Client: The target is a metal-binding protein from Providencia. My nanobody covers a surface made mostly of loops, with a short stretch of helix alongside.

The target sequence is: MKKFMLGGMLLLSFSALSQVESVELYKDVNCGCCQLWGDAIQKAGYNVVVNEVDYNELNQLNDELKVPYDLRSCHIAKYKGKVIVGHVPVSNLASIDSLPDDAIGISVPGMPIGSLGMEQPSGATQPYSVVTFKTNGERY

The starting nanobody is: QLQLVESGGGLVQAGGSLRLSCTASGSAFAMGWFRQGPGKEREFVAYIIWSDGSTYYADSVKGRFTISRDNAKNTLYLQMNSLKSEDTAVYYCAALRYGQPFYDVWGKGTRVTVSS

Computed backbone of the complex, before any changes:
């Protein structure tokens, strides 16, 4: 009598599910709003990989990635070969493939009150823009 | 540790004016005013971004209240004009520190009473 042990091998299909694109988040260990941004992105279905760096390392990363000084924020992420600076909405990540080929990335400069990761219980908000930038600091 | 101290509250007749002050012992990303009327939840009034002076106001106070700051004195102001009885509240100074998602430093408050 031959026993077939086929039932356990059908559970090995998980290797194809490891293709989720990662959002590589760089933040200071003490940045609470950066963490809330990362949590919101993860809740939206992204795989977020957190890299804790100090502010000197973050400044070096900004310089290396050619982020203009006026577009900088408290955190940086990398996603699909593009630079994501600051409290960028989920909708902008979802449309990342629509960026021009020569775009380096997108930025929400600073920490706008009411932006993703900066939501207030009071409902208080601050107007802000999502800025697409390319080499040499040019903006769309 | 950042500490906030309000002053300038008092009794004022409707249509009158009052100026609140808040002295901060250190720096913040943003500072603002909140208020809590009798039997009500605390509500947002106005904020200012400390570095560039950008301001935002609740609709209920637009045109009547002006938030401002003095960088040299580390002091926040709220000029309240055309006061109404519904402006009666304890007014709180609050600060939003860098890298924090919420206003996480609060003063003890200063009472404003607007009589009709």
């Amino acid at each position: 009598m031959k026993k077939f042990m086929l039932g356990g091998m059908l559970l090995l299909s998980f290797s194809a599910l490891s293709q989720v694109e990662s959002v590589e988040l760089y933040k200071d260990v003490n940045c609470g709003c950066c963490q809330l941004w990362g949590d919101a992105i993860q809740k939206a279905g992204y795989n977020v990989v957190v890299n804790e760096v100090d502010y000197n390392e973050l400044n070096q990363l900004n310089d290396e990635l050619k982020v203009p000084y006026d577009l900088r924020s408290c955190h940086i992420a990398k996603y699909k070969g593009k630079v994501i600076v600051g409290h960028v909405p989920v909708s902008n990540l979802a449309s990342i493939d629509s960026l021009p080929d020569d775009a380096i990335g997108i930025s929400v400069p600073g920490m706008p009150i009411g932006s993703l990761g900066m939501e207030q219980p009071s409902g208080a908000t601050q107007p802000y823009s999502v800025v697409t930038f390319k080499t040499n600091g040019e903006r769309y | 540790q950042l500490q906030l101290v309000e002053s300038g509250g008092g009794l004022v007749q409707a249509g009158g004016s009052l100026r609140l002050s808040c002295t901060a012992s250190g720096s913040a990303f943003a500072m603002g005013w909140f208020r809590q009327g009798p039997g009500k939840e605390r509500e947002f009034v106005a904020y200012i971004i400390w570095s560039d002076g950008s301001t935002y106001y609740a609709d209920s106070v637009k045109g009547r209240f002006t938030i401002s700051r003095d960088n040299a004195k580390n002091t926040l102001y709220l000029q309240m004009n055309s006061l109404k009885s519904e402006d009666t509240a304890v007014y709180y100074c609050a600060a939003l520190r860098y890298g924090q998602p919420f206003y996480d430093v609060w003063g003890k408050g200063t009472r404003v009473t607007v009589s009709s």

How do they meet?

Consultant: Every structure and binding effect here comes from computation rather than experiment. Numbering runs sequentially along each chain, with no antibody scheme. Binder F29, Y47, I49 and L96 gather around target I113, in a loop. The binder's CDR3 reaches the target helix at G32, C33 and L36, and its framework residue F44 rests on target S122. This design begins as the current lead.

Client: The first trial is I49→M. Would it outcompete the current lead?

Consultant: Plausibly not; they look evenly matched in the predictions. In CDR2, I49 lies against target I113 and Q126, whereas methionine meets target M111 in a shifted pose. Binder F29 gains target C31 and Y55, and binder F34 replaces Y47 against I113, but binder G99 loses its hydrogen bonds to the helix. Gains and losses may cancel, and I49 stays.

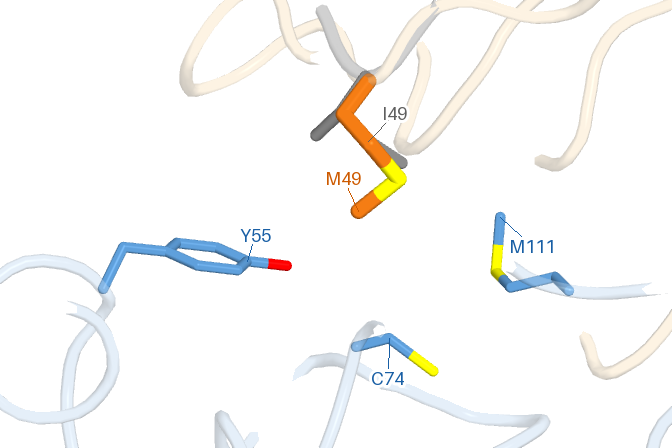
I49→M near target Y55, C74 and M111, with the old binder overlaid on the new pose, the old side chain gray, the new one orange and target residues blue. Here and below, any dashes link polar atoms that lie close in one sampled model; the discussion ignores those that don't recur across predictions.

Client: True or false: Q100→P would cost the binder some binding.

Consultant: True, the predicted loss is large. Q100, in CDR3, only grazes target N30, C33, M111 and M118, yet the variant has no reliable pose. Proline restricts the backbone and removes its amide hydrogen, which may distort the loop.

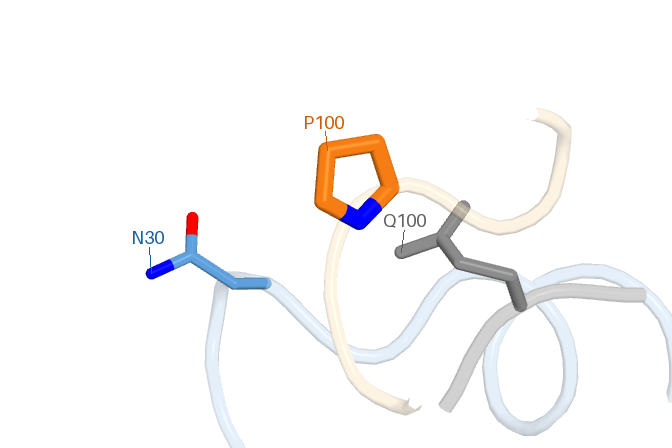
Q100→P overlaid on the lead's pose, near target N30.

Client: Does A30→G sacrifice binding strength?

Consultant: Yes, predicted strength falls sharply. Binder A30, in CDR1, just brushes target I113, and the glycine variant cannot be placed with confidence. So faint a contact explains little; glycine may loosen the loop carrying F29.

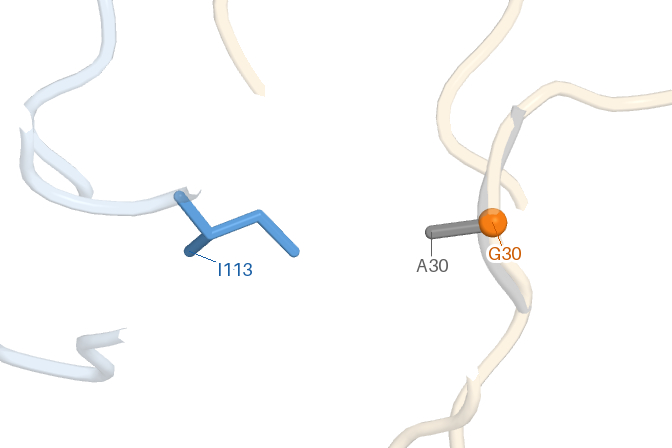
A30→G overlaid on the lead's pose, near target I113.

Client: Would Q100→L outcompete the current lead?

Consultant: No, it is predicted to lose badly. Glutamine's light contacts give way to an uncertain pose. Leucine lacks proline's backbone restrictions, so the two results together suggest that glutamine's polar amide or its shape matters here.

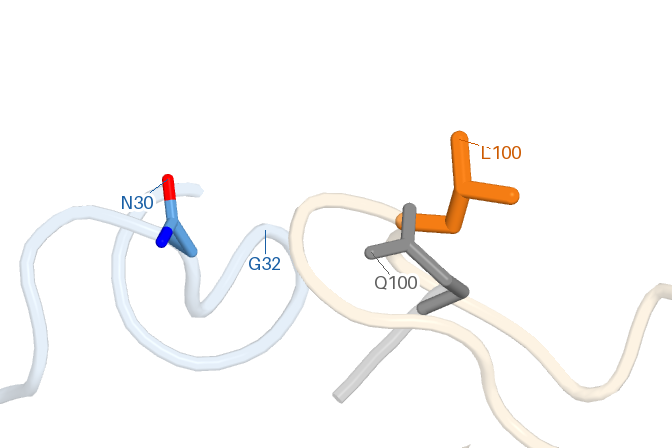
Q100→L beside target N30 and G32.

Client: True or false: G99→L would cost some binding.

Consultant: True, much of the computed binding is lost. In CDR3, G99 makes backbone-to-backbone hydrogen bonds with target G32 and C33, and leucine leaves no dependable pose. Such a close approach probably allows little room for a side chain.

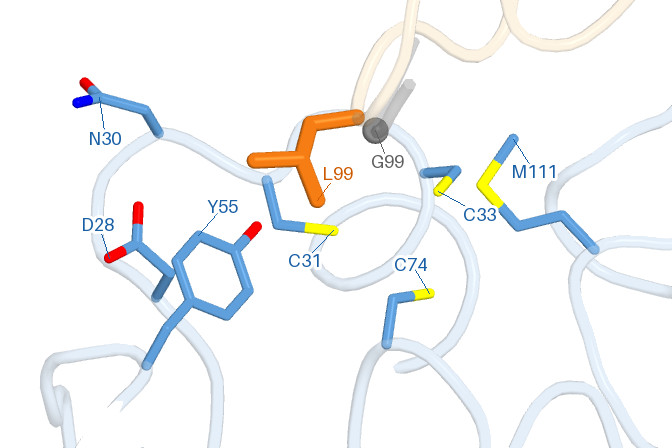
G99→L overlaid on the lead's pose, among target D28, N30, C31, C33, Y55, C74 and M111.

Client: Does F29→N sacrifice strength?

Consultant: Yes, predicted binding is weaker. The CDR1 ring rests on target M111 and I113, while the asparagine variant's placement is unclear. A small polar amide is probably a poor partner for those greasy side chains.

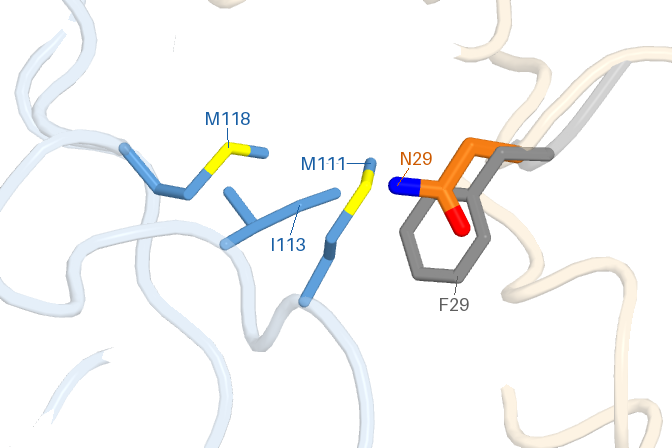
F29→N overlaid on the lead's pose, near target M111, I113 and M118.

Client: Would Y56→P with L96→S outcompete the current lead?

Consultant: No, the pair is expected to fall far behind. Y56, flanking CDR2, skims target T125, and L96, in CDR3, presses on target I113. The variant finds no convincing pose. Proline could disturb the backbone and serine removes hydrophobic surface, but this trial cannot separate the two effects.

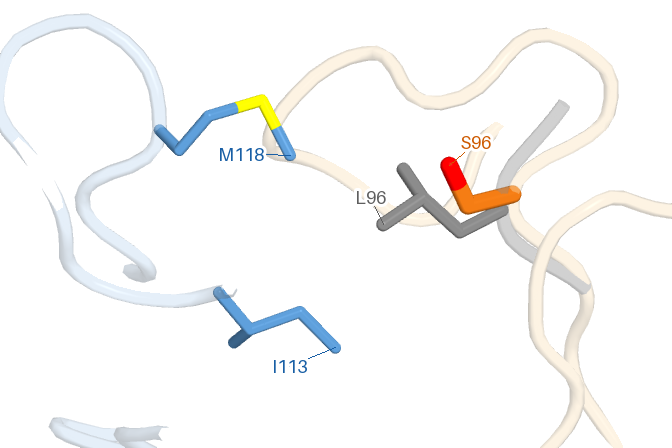
L96→S overlaid on the lead's pose, near target I113 and M118.

Client: True or false: Y103→F would cost some binding.

Consultant: False; it gains predicted binding and becomes the current lead. This CDR3 tyrosine lightly touches target I113 and Q120, and phenylalanine keeps only the touch on Q120. The gains appear elsewhere: binder L96 now meets target M118, and binder Y56 meets target P127. Dropping the hydroxyl while keeping the ring may let the surfaces settle closer.

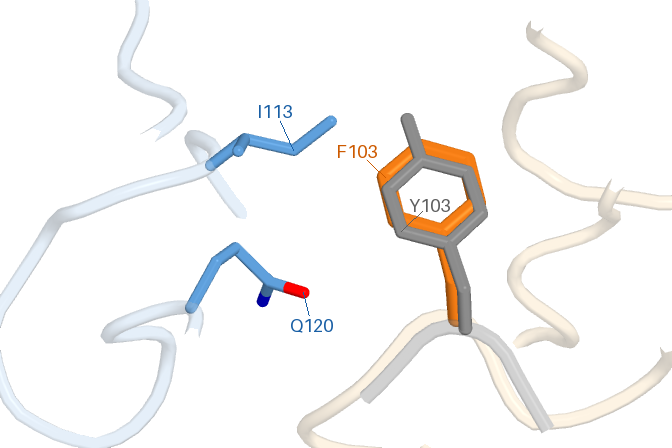
Y103→F beside target I113 and Q120.

Client: Does Q100→P with F103→A sacrifice strength?

Consultant: Yes, a great deal in the predictions. Binder Q100 skirts target N30, G32, C33, M111 and M118, and F103 grazes target Q120; with both replaced, the pose is unresolved. Proline is already damaging alone, so alanine's share is unknown.

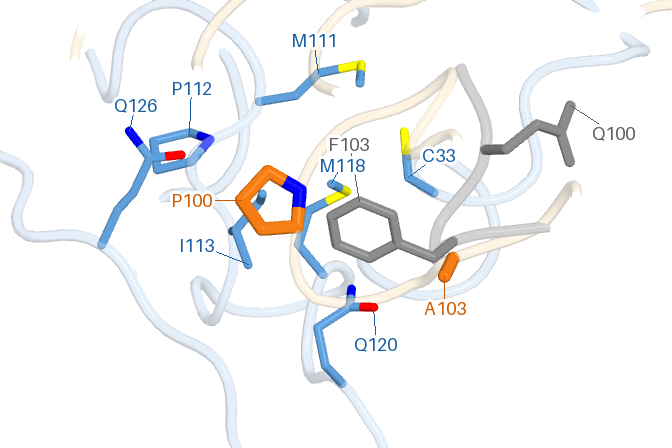
Q100→P and F103→A overlaid on the lead's pose, among target C33, M111, P112, I113, M118, Q120 and Q126.

Client: Would F29→D with F103→T outcompete the current lead?

Consultant: No, its modelled binding is far weaker. It removes one ring from target M111 and I113 and another from beside Q120, and no trustworthy pose remains. Aspartate's charge probably suits that hydrophobic patch poorly, though threonine may contribute.

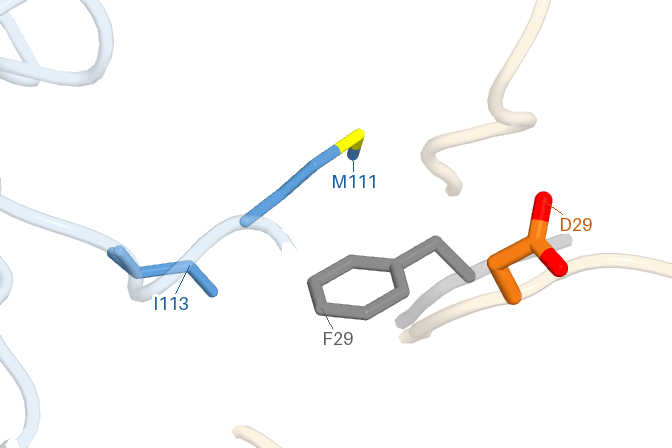
F29→D overlaid on the lead's pose, near target M111 and I113.

Client: True or false: L96→V would cost some binding.

Consultant: True, and the computed cost is heavy. Leucine spans target I113 and M118, while the valine variant has no settled placement. Valine is also hydrophobic, but it is shorter and branches next to the backbone, so reach and shape seem to count.

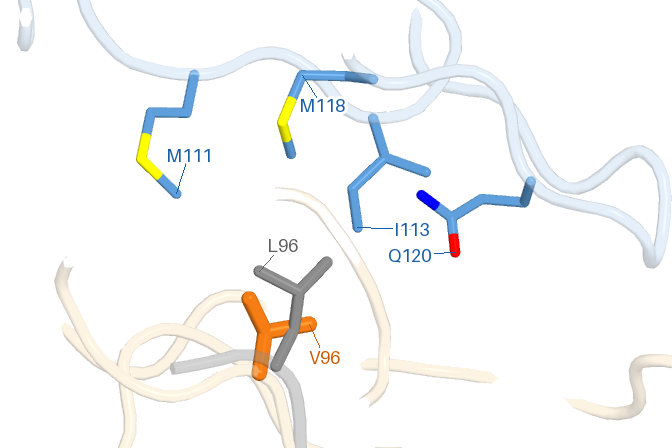
L96→V overlaid on the lead's pose, near target M111, I113, M118 and Q120.

Client: Does Q100→P with F103→S sacrifice strength?

Consultant: Yes, expected strength drops steeply. Both original residues touch the target only lightly, and the variant's pose is uncertain, so contacts offer little explanation. The proline could account for the loss without any help from serine.

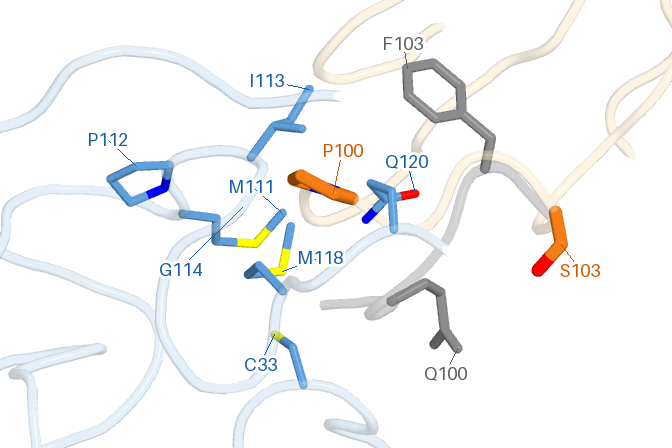
Q100→P and F103→S overlaid on the lead's pose, among target C33, M111, P112, I113, G114, M118 and Q120.

Client: Would F29→N with F103→S outcompete the current lead?

Consultant: No, it is predicted to lose by a wide margin. Small polar groups replace the rings on target M111 and I113 and near Q120, leaving no clear pose. The drop exceeds that for F29→N alone, which hints that the ring at 103 matters, although the two trials start from different leads.

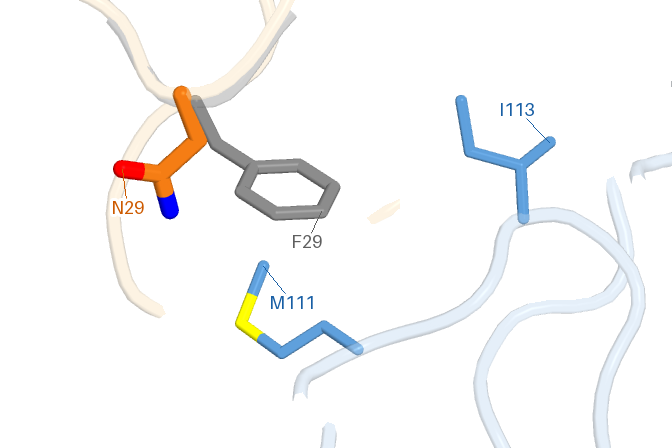
F29→N overlaid on the lead's pose, near target M111 and I113.

Client: True or false: I49→V with Y98→F would cost some binding.

Consultant: False; predicted binding improves, and both substitutions join F103 in the current lead. In CDR3, Y98 only brushes target M111, whereas phenylalanine sits against both M111 and C74. Binder I49 lightly touches target I113 and Q126 by this stage, and valine retains just the touch on Q126. Binder Y56 also gains packing against target T125. A ring without a hydroxyl plausibly suits the two sulfur-containing side chains, but neither substitution is tried alone.

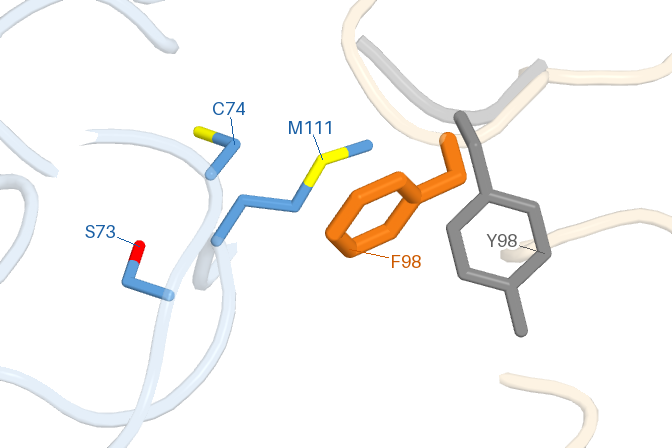
Y98→F beside target S73, C74 and M111.

Client: Does Y47→Q with P101→M sacrifice strength?

Consultant: Yes, the predicted sacrifice is large. Y47, at the edge of CDR2, lies on target I113 and A124 and hydrogen-bonds to the T125 backbone. P101, in CDR3, fits against target G32, C33 and L36, and its backbone hydrogen-bonds to target Q120. The variant cannot be placed reliably, and losing either set of contacts could be the cause.

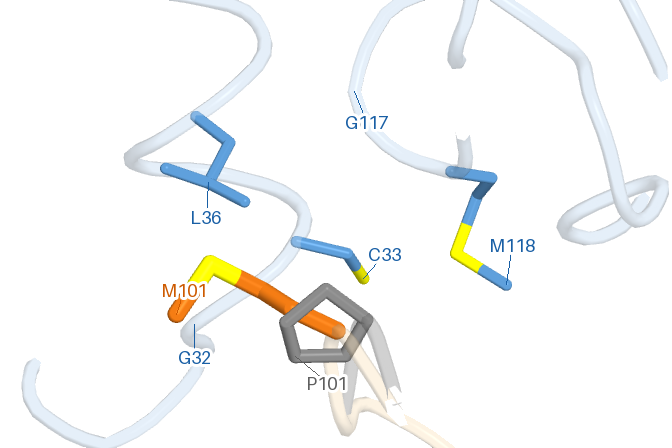
P101→M overlaid on the lead's pose, near target G32, C33, L36, G117 and M118.

Client: Would Y47→L outcompete the current lead?

Consultant: Yes, by a large predicted margin, and it becomes the current lead. Leucine gives up the hydrogen bond to target T125 and only skims I113 and A124. Around it, binder V49 closes onto target Q126, binder S54 hydrogen-bonds to that same residue, and binder Y56 trades target T125, Q126 and P127 for G123. The smaller side chain may let CDR2 seat better on this loop, so a residue's own contacts can be a poor guide to its value.

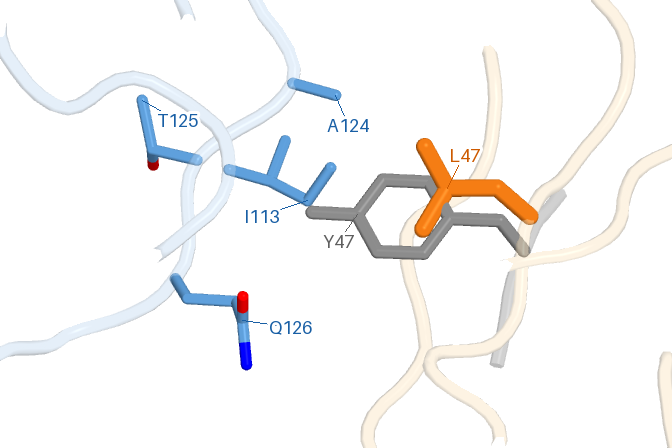
Y47→L beside target I113, A124, T125 and Q126.

Client: True or false: V49→I with Q100→G would cost some binding.

Consultant: True, modelled binding is far weaker. In the current lead, V49 rests on target Q126 and Q100 hydrogen-bonds to the backbone of target N30. The variant has no credible pose. Glycine removes the glutamine side chain and may slacken CDR3, while isoleucine may crowd Q126; their shares cannot be separated.

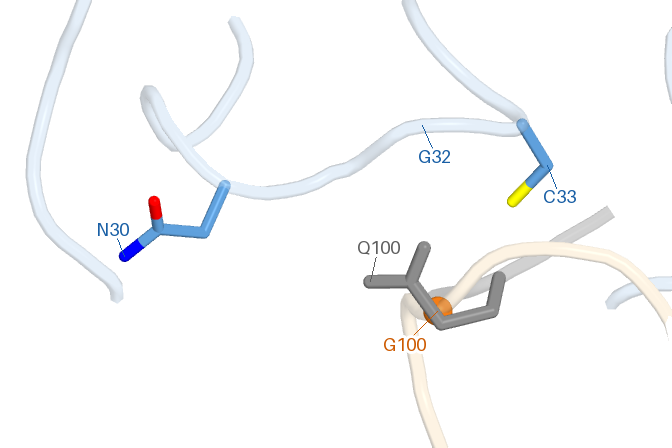
Q100→G overlaid on the lead's pose, near target N30, G32 and C33.

Client: Which design comes out best overall?

Consultant: The one carrying Y47→L, I49→V, Y98→F and Y103→F. Its modelled interface is confident, and it is predicted to bind far better than the start.

Its sequence is: QLQLVESGGGLVQAGGSLRLSCTASGSAFAMGWFRQGPGKEREFVALIVWSDGSTYYADSVKGRFTISRDNAKNTLYLQMNSLKSEDTAVYYCAALRFGQPFFDVWGKGTRVTVSS

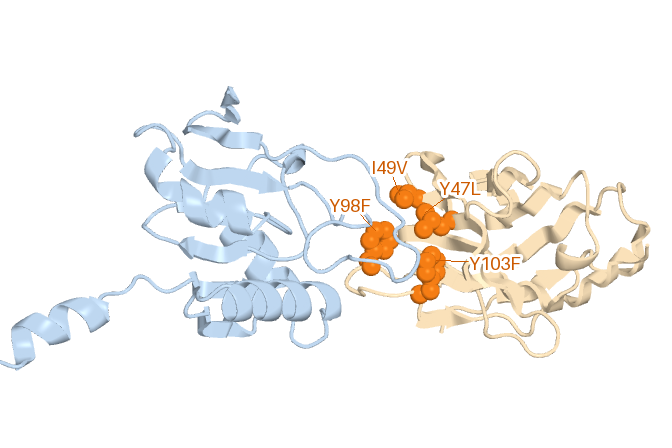
The whole final complex, with the target pale blue, the binder pale orange and side chains that differ from the start as orange spheres.

Client: What does this target want from a binder?

Consultant: The predictions favor well-fitted hydrophobic side chains over target M111, I113 and M118: an aromatic ring at binder position 29 and leucine's reach at 96. They prefer phenylalanine to tyrosine at 103, and also at 98 when paired with valine at 49.

Around the helix, they favor keeping the binder's CDR3 tip intact. G99 bonds to the backbone of target G32 and C33, Q100 bonds to that of target N30, P101 fits against the helix, and F102 covers target L36 and P121.

Along target S122 to Q126, they favor leucine over tyrosine at binder position 47, with V49 and the polar S54 meeting Q126, and the aromatic F44 and Y56 lying on the loop. The case for F44, S54 and F102 rests on modelled contacts alone.

They disfavor a polar residue at 29, glycine at 30, a shorter side chain at 96, bulk at 99 and every replacement tried at 100. Small residues at 103, glutamine at 47, proline at 56 and methionine at 101 also fare badly, but are tried only in pairs, so those warnings are less certain.